The target is an ImmA/IrrE family metallo-endopeptidase from Timonella senegalensis.

Target sequence: MHNLLAHAASLGCRVYFFPMPDDWEGYFDSSDAIVINSRMTEPYQREVLAHELGHAWHGHDWRHPHDQERDERQADLYAARLLISPTEYALAEAICEHPAAIARELAISTDLVTIWQDWLHRQRIPA

Starting binder: SFFDAYREAMSQLTPEQREKAREEFGDPLEEVEAIEDDDDRRLLGNATAAAIQYKYQNPGDSGVVQVGGLTFRLRRKRESQ

Modelled complex:
């Protein structure tokens, strides 16, 4: 969590943790304020925060959305690349190659592991 | 007052909805009052009011809500069935 809060500060984002209904992630006013549900687990709080930092970094303006699905995919990829170390991924994969086991080892969602894997495969460059 | 939007949002709820809001959001005025920065306190009080209003008056997933002259994007958990 500490590294994510430092990253948020570098983007000019202020982060707060408040109690909310269990089916809520948070409230977000553009890139200025990020309010995270304090009742979520810390791993899930990190994923929500990293996702919102993806919106902040890309300059997504939800008042004037360009393409909501694209914006969400960009924010999710940003979160995956922020939360997943290639070195830690390789160590987790060496223990057990099953995607759910990798996600458990890294303490992140299987969805973010999949997003990161797809991104990694697209970075392969056959000339 | 800084929390006028919150009081108005609560007044728009039925008694049953207000009871559920207190269970689900706890005491947001107490949490918000602990914030040192005056602008942040006002912003987060308005955000909380918008979240309460949205939760009980509009059952949609993601939404954009205007409260107290501010605009908020509200998010539900993605893991819903």
């Amino acid at each position: 969590m500490h590294n994510l809060l430092a990253h948020a500060a570098s983007l000019g984002c202020r982060v707060y943790f408040f109690p909310m209904p269990d089916d809520w992630e948070g409230y977000f006013d553009s890139s200025d304020a990020i309010v995270i549900n304090s009742r979520m687990t810390e791993p899930y709080q990190r994923e929500v925060l990293a996702h919102e930092l993806g919106h902040a970094w890309h300059g997504h303006d939800w008042r004037h959305p360009h393409d909501q699905e694209r914006d969400e995919r960009q924010a999710d990829l940003y979160a995956a690349r922020l939360l997943i170390s290639p070195t830690e991924y390789a160590l987790a994969e060496a223990i057990c190659e099953h995607p759910a086991a990798i996600a458990r080892e890294l303490a992140i969602s299987t969805d973010l592991v999949t997003i990161w894997q797809d991104w990694l495969h697209r970075q392969r460059i056959p000339a | 007052s800084f929390f006028d939007a919150y009081r108005e949002a609560m007044s728009q709820l039925t008694p049953e909805q207000r009871e559920k809001a207190r269970e689900e959001f706890g005491d947001p005025l107490e949490e918000v009052e602990a914030i040192e920065d005056d602008d942040d306190r006002r912003l987060l009080g308005n955000a909380t009011a918008a979240a309460i209003q949205y939760k009980y008056q509009n059952p949609g997933d993601s939404g954009v809500v205007q409260v107290g002259g501010l605009t908020f994007r509200l998010r539900r958990k993605r893991e819903s069935q």

All structures here are computer models, and the binding outcomes drawn from them are predictions, not measurements.

## L44E and A47G

What happens when the binder's third helix takes L44E and A47G?

The candidate is predicted to bind worse and is dropped. Binder L44 lay against target Y16, F18 and V35, and binder A47 against target Y27. No reliable complex emerges, but a charge among hydrophobic groups or a helix-loosening glycine could be responsible.

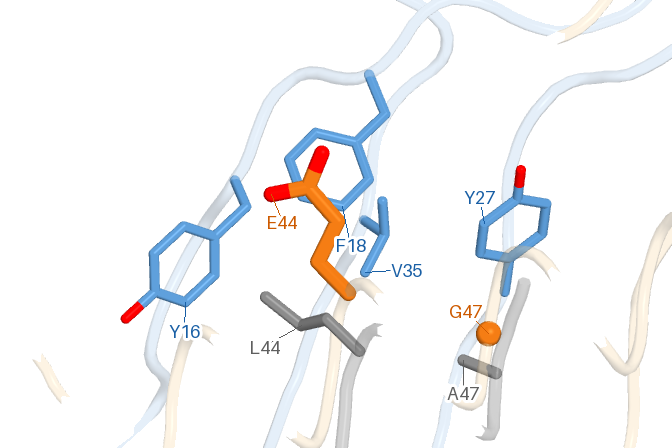
L44E and A47G on the earlier pose near target Y16, F18, Y27 and V35, with old side chains gray, new ones orange and target residues blue. In every panel, a dashed line is a polar contact in that particular model; the description keeps to bonds found in a majority of the models.

## T71K, R73W and K77R

How do T71K and R73W in the second strand fare with K77R in the following loop?

They are predicted to impair binding and are discarded. Binder T71 and R73 touched target W62, while binder K77 nestled against target D22 through E25 and Y44. Bulkier side chains may fit poorly, but the new pose is too uncertain to tell.

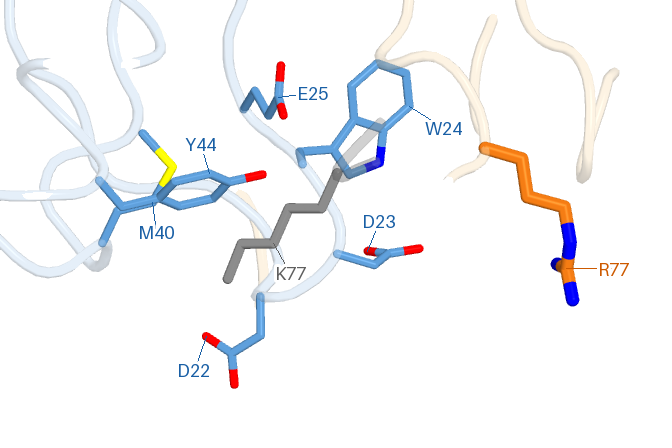
K77R on the earlier pose, near target D22, D23, W24, E25, M40 and Y44.

## L74V

What does L74V do in the second strand?

It is predicted to improve binding and is kept. Leucine touched target W24 and Y27, whereas valine touches only W24, and binder P28 gains contact with target F18 and P19. Valine's preference for strands may steady this segment while keeping it hydrophobic.

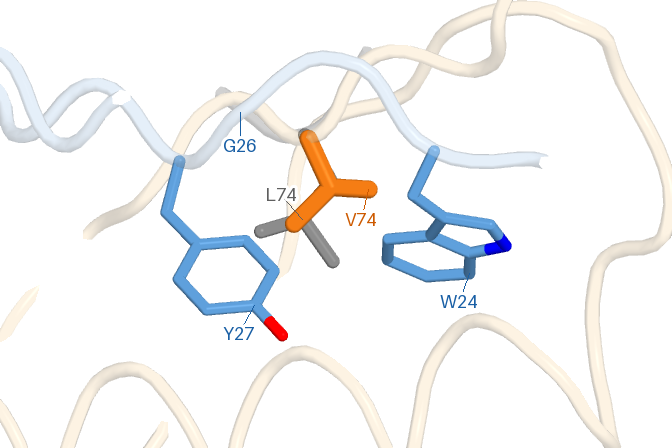
L74V beside target W24, G26 and Y27.

## L44V

Does the same exchange, L44V, matter in the third helix?

It is predicted to be tolerated, with no clear gain, so leucine stays. Valine keeps leucine's contacts with target F18 and V35 and adds Y16, while binder P28 loses target F18 and P19. Either hydrophobic side chain seems to suit this patch.

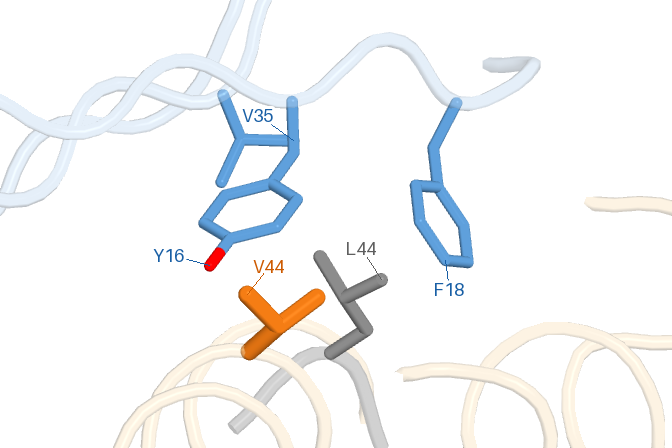
L44V beside target Y16, F18 and V35.

## V74G

What if V74G removes this strand side chain altogether?

The candidate ranks far worse, and valine stays. Binder V74 rested on target W24, and with glycine no dependable pose is found. Losing both hydrophobic cover and backbone stiffness is a likely explanation.

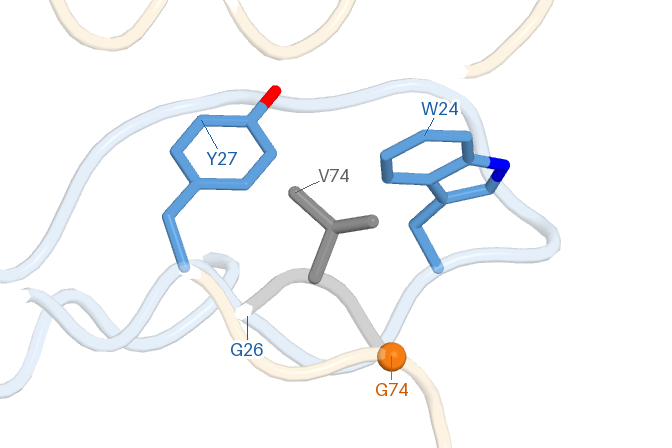
V74G on the earlier pose, near target W24, G26 and Y27.

## R75P and K77A

What follows from R75P and K77A, where the strand runs into the loop?

The pair is predicted to weaken binding and is rejected. Binder R75 made backbone hydrogen bonds with target E25 and G26 and salt bridges with E25, E52 and E72. Proline, lacking both charge and an amide hydrogen, only rests against E25. Alanine loses all of lysine's steady contacts, including hydrogen bonds to target D22 and D23. Either loss could matter.

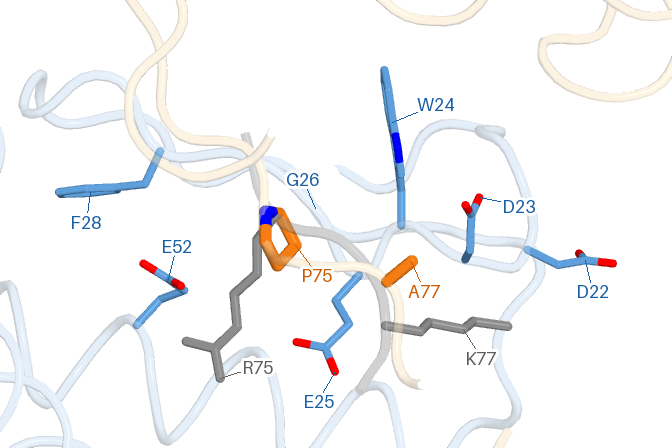
R75P and K77A near target D22, D23, W24, E25, G26, F28 and E52.

## T48M, K55V and V74N

How do T48M and K55V in the third helix combine with V74N in the strand?

They are predicted to be very damaging, and none is kept. Binder T48 and K55 only grazed the target, while V74 lay on target W24. Polar asparagine may suit that ring poorly, but the model gives no trustworthy pose and the effects cannot be separated.

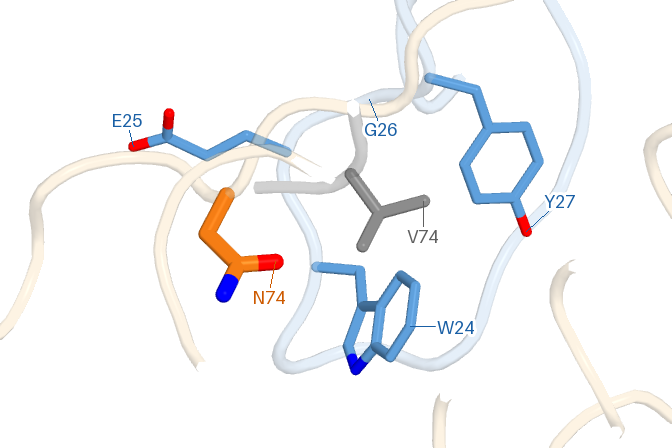
V74N on the earlier pose, near target W24, E25, G26 and Y27.

## P28S and R73T

What comes of P28S in the second helix with R73T in the strand?

This candidate ranks better and becomes the best design so far. Serine keeps proline's contact with target F18 and hydrogen-bonds to the backbone of target P19. Threonine gives up arginine's contact with target W62 and salt bridge to E52, but forms a backbone hydrogen bond with target F28. Removing a helical proline or adding a strand-favoring threonine could explain the gain.

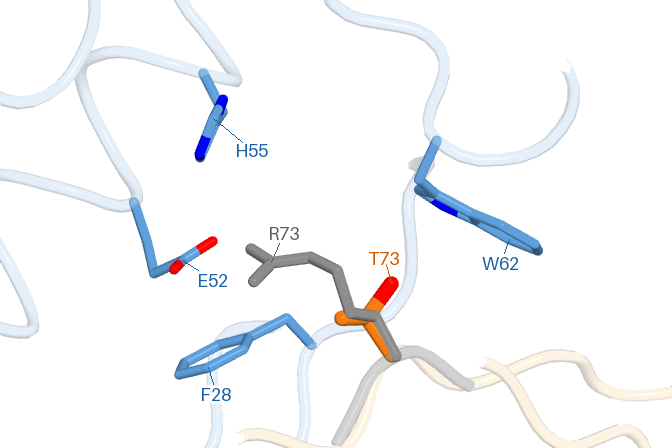
R73T near target F28, E52, H55 and W62.

## Q12K and E24L

What about Q12K in the first helix and E24L in the second?

The candidate is predicted to bind worse and is set aside. Binder position 12 has no lasting target contact either way, and position 24 only brushes target P21 before and after. Binder K55 loses its salt bridge to target D23, but the substituted residues' own contacts do not explain the result.

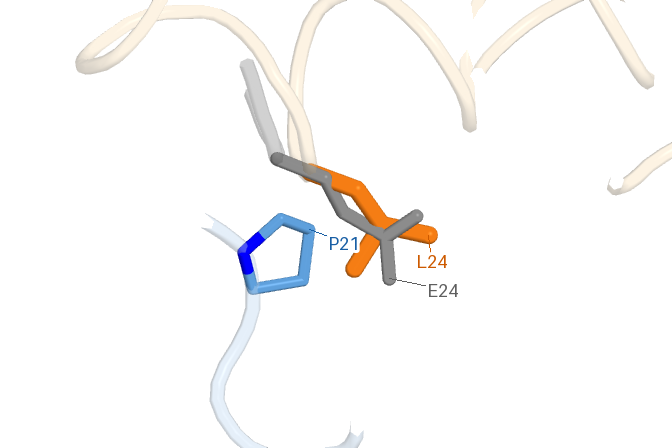
E24L beside target P21.

## L43M, A47I and S80N

How does the binder respond to L43M and A47I in the third helix, plus S80N in the tail?

They are predicted to strengthen binding greatly, and all are carried forward. Binder position 43 still touches target Y16, and position 47 target Y27, while position 80 loses a faint contact with target D111. Flexible methionine and larger isoleucine may cover the tyrosines more fully, though no substitution can be credited alone.

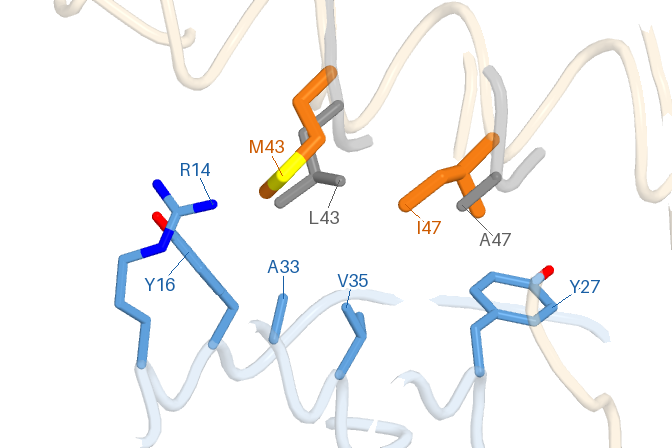
L43M and A47I near target R14, Y16, Y27, A33 and V35.

## F25Y and K77E

What is the effect of F25Y in the second helix with K77E in the loop?

The candidate ranks far worse and is dropped. Tyrosine keeps phenylalanine's contact with target P21 but loses W24. Lysine lay along target D22 through E25, M40 and Y44, whereas glutamate retains only Y44. Repulsion from that acidic stretch is plausible, although the tyrosine may contribute.

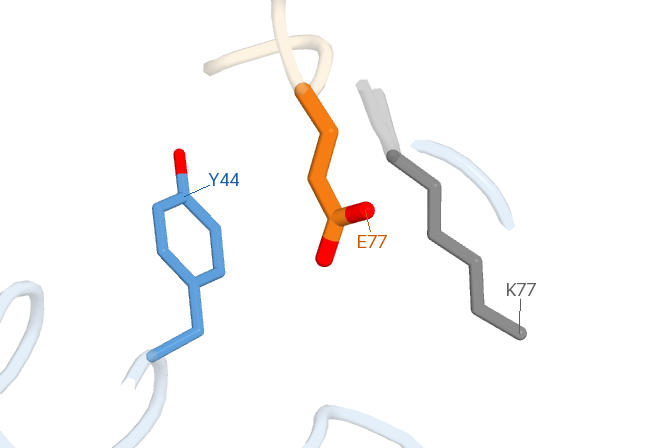
K77E near target Y44, with the old binder laid onto the new pose.

## T48V, R78Q and N80I

Where do T48V in the third helix and R78Q and N80I in the tail lead?

This candidate is predicted to bind far worse and is not kept. Valine sits more firmly on target F18 than threonine did, and binder position 80 still has no stable contact. Glutamine loses arginine's salt bridge with target D76 and backbone hydrogen bond to target Y44, which may loosen the tail.

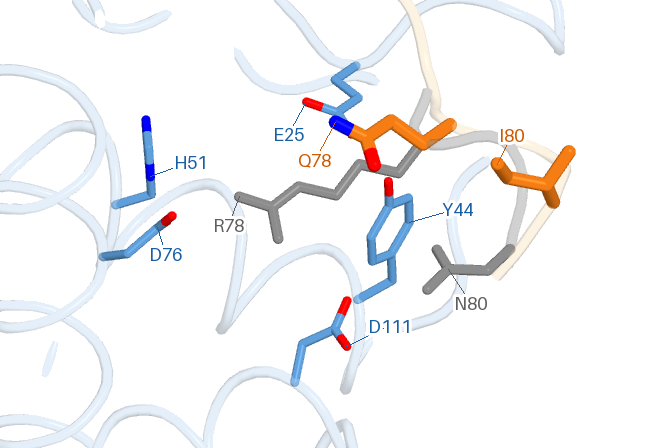
R78Q and N80I near target E25, Y44, H51, D76 and D111.

## K55S

What does K55S change in the third helix?

It is predicted to impair binding, so lysine stays. In the best design so far, binder K55 touches target P21 and W24 and forms a salt bridge with D23. Serine keeps only W24, suggesting that length and positive charge are useful here.

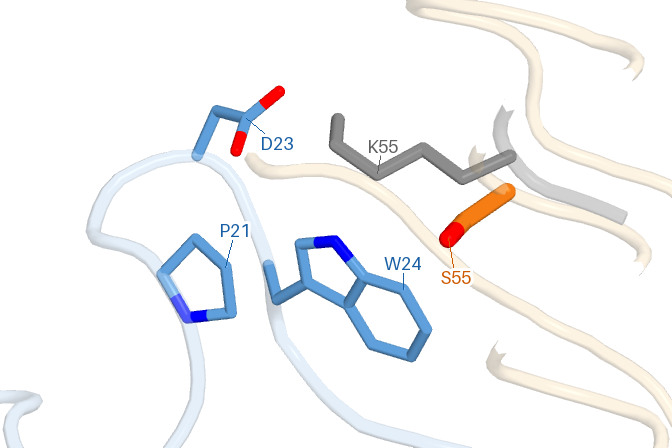
K55S beside target P21, D23 and W24.

## D40I and T73E

How do D40I in the third helix and T73E in the strand fare?

Together they are predicted to be tolerated, ranking about level, and are not adopted. Isoleucine touches target Y16 without aspartate's hydrogen bond. Glutamate comes near the like charge of target E52 but preserves the backbone bond to target F28 and contact with W62. Backbone pairing may matter more here than charge.

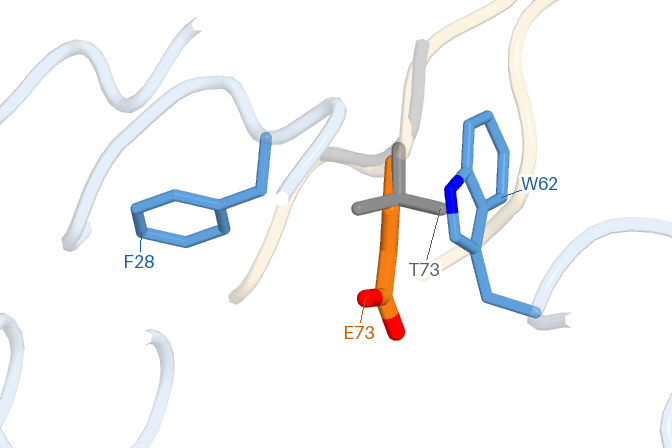
T73E beside target F28 and W62.

## M43D

What happens with M43D in the third helix?

It is predicted to weaken binding, and methionine stays. Aspartate gains a salt bridge with target R14 but gives up methionine's contact with target Y16. An ion pair apparently does not make up for lost cover of the aromatic ring.

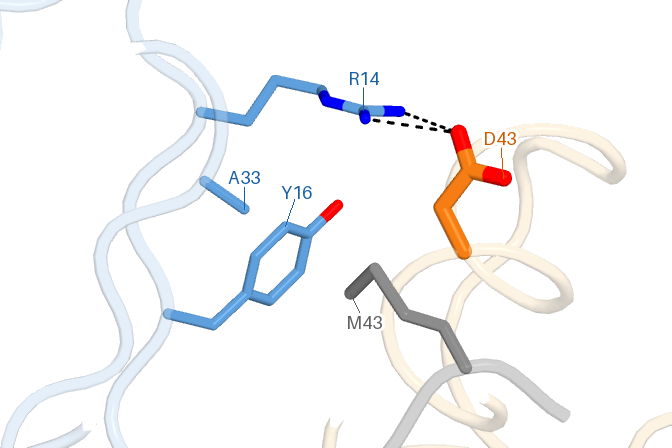
M43D near target R14, Y16 and A33.

## M43Y and Q81V

And what of M43Y at the same position, with Q81V at the binder's end?

The candidate ranks about the same and is not adopted. Tyrosine keeps the contact with target Y16 and adds A33, while valine touches target Y44 as glutamine did. Binder position 43 seems to accept various side chains that cover Y16.

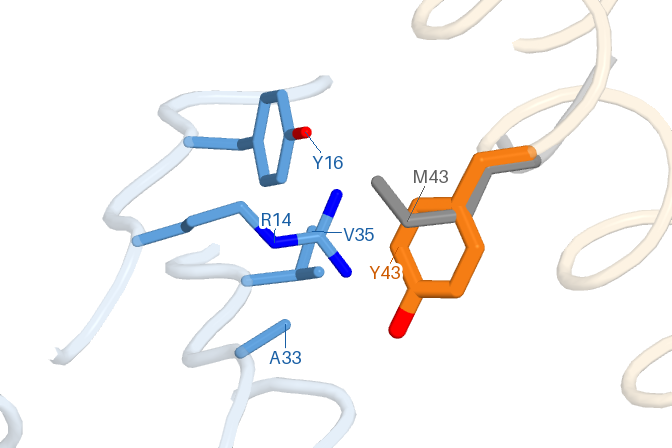
M43Y near target R14, Y16, A33 and V35.

## The overall best

Which design comes out on top?

The candidate carrying P28S, L43M, A47I, R73T, L74V and S80N ranks far better than the start, with a confidently modeled interface.

Final binder: SFFDAYREAMSQLTPEQREKAREEFGDSLEEVEAIEDDDDRRMLGNITAAAIQYKYQNPGDSGVVQVGGLTFTVRRKRENQ

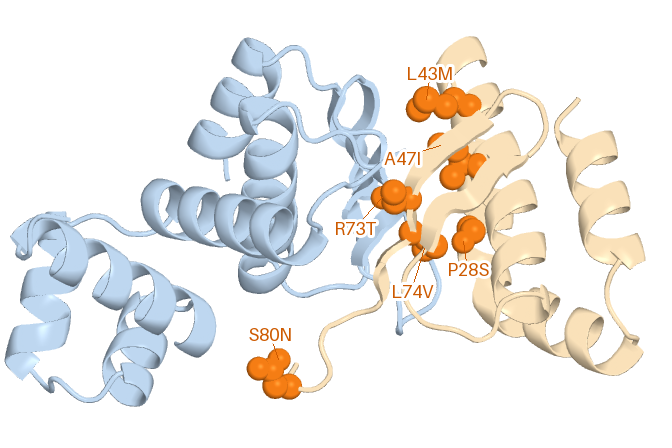
The final complex, with the target pale blue, the binder pale orange and side chains that differ from the start as orange spheres.

What does this target want from a binder?

The predictions favor hydrophobic cover for its aromatic residues: binder M43 on target Y16, leucine or valine at binder 44 on target F18 and V35, binder I47 on target Y27, and binder F25 and V74 on target W24. They also favor a strand whose backbone pairs with target E25, G26 and F28 through binder T73 and R75, and binder S28 bonding to target P19.

Positive side chains appear to suit the acidic regions, with binder K55 at target D23, R75 at target E25 and E52, K77 along target D22 through E25, and R78 at target D76.

Substitutions tested alone argue against glycine at binder 74, aspartate at 43 and serine at 55. Less certainly, because they came in combinations, the predictions disfavor glutamate at binder 44, asparagine at 74, proline at 75 and replacing K77 or R78.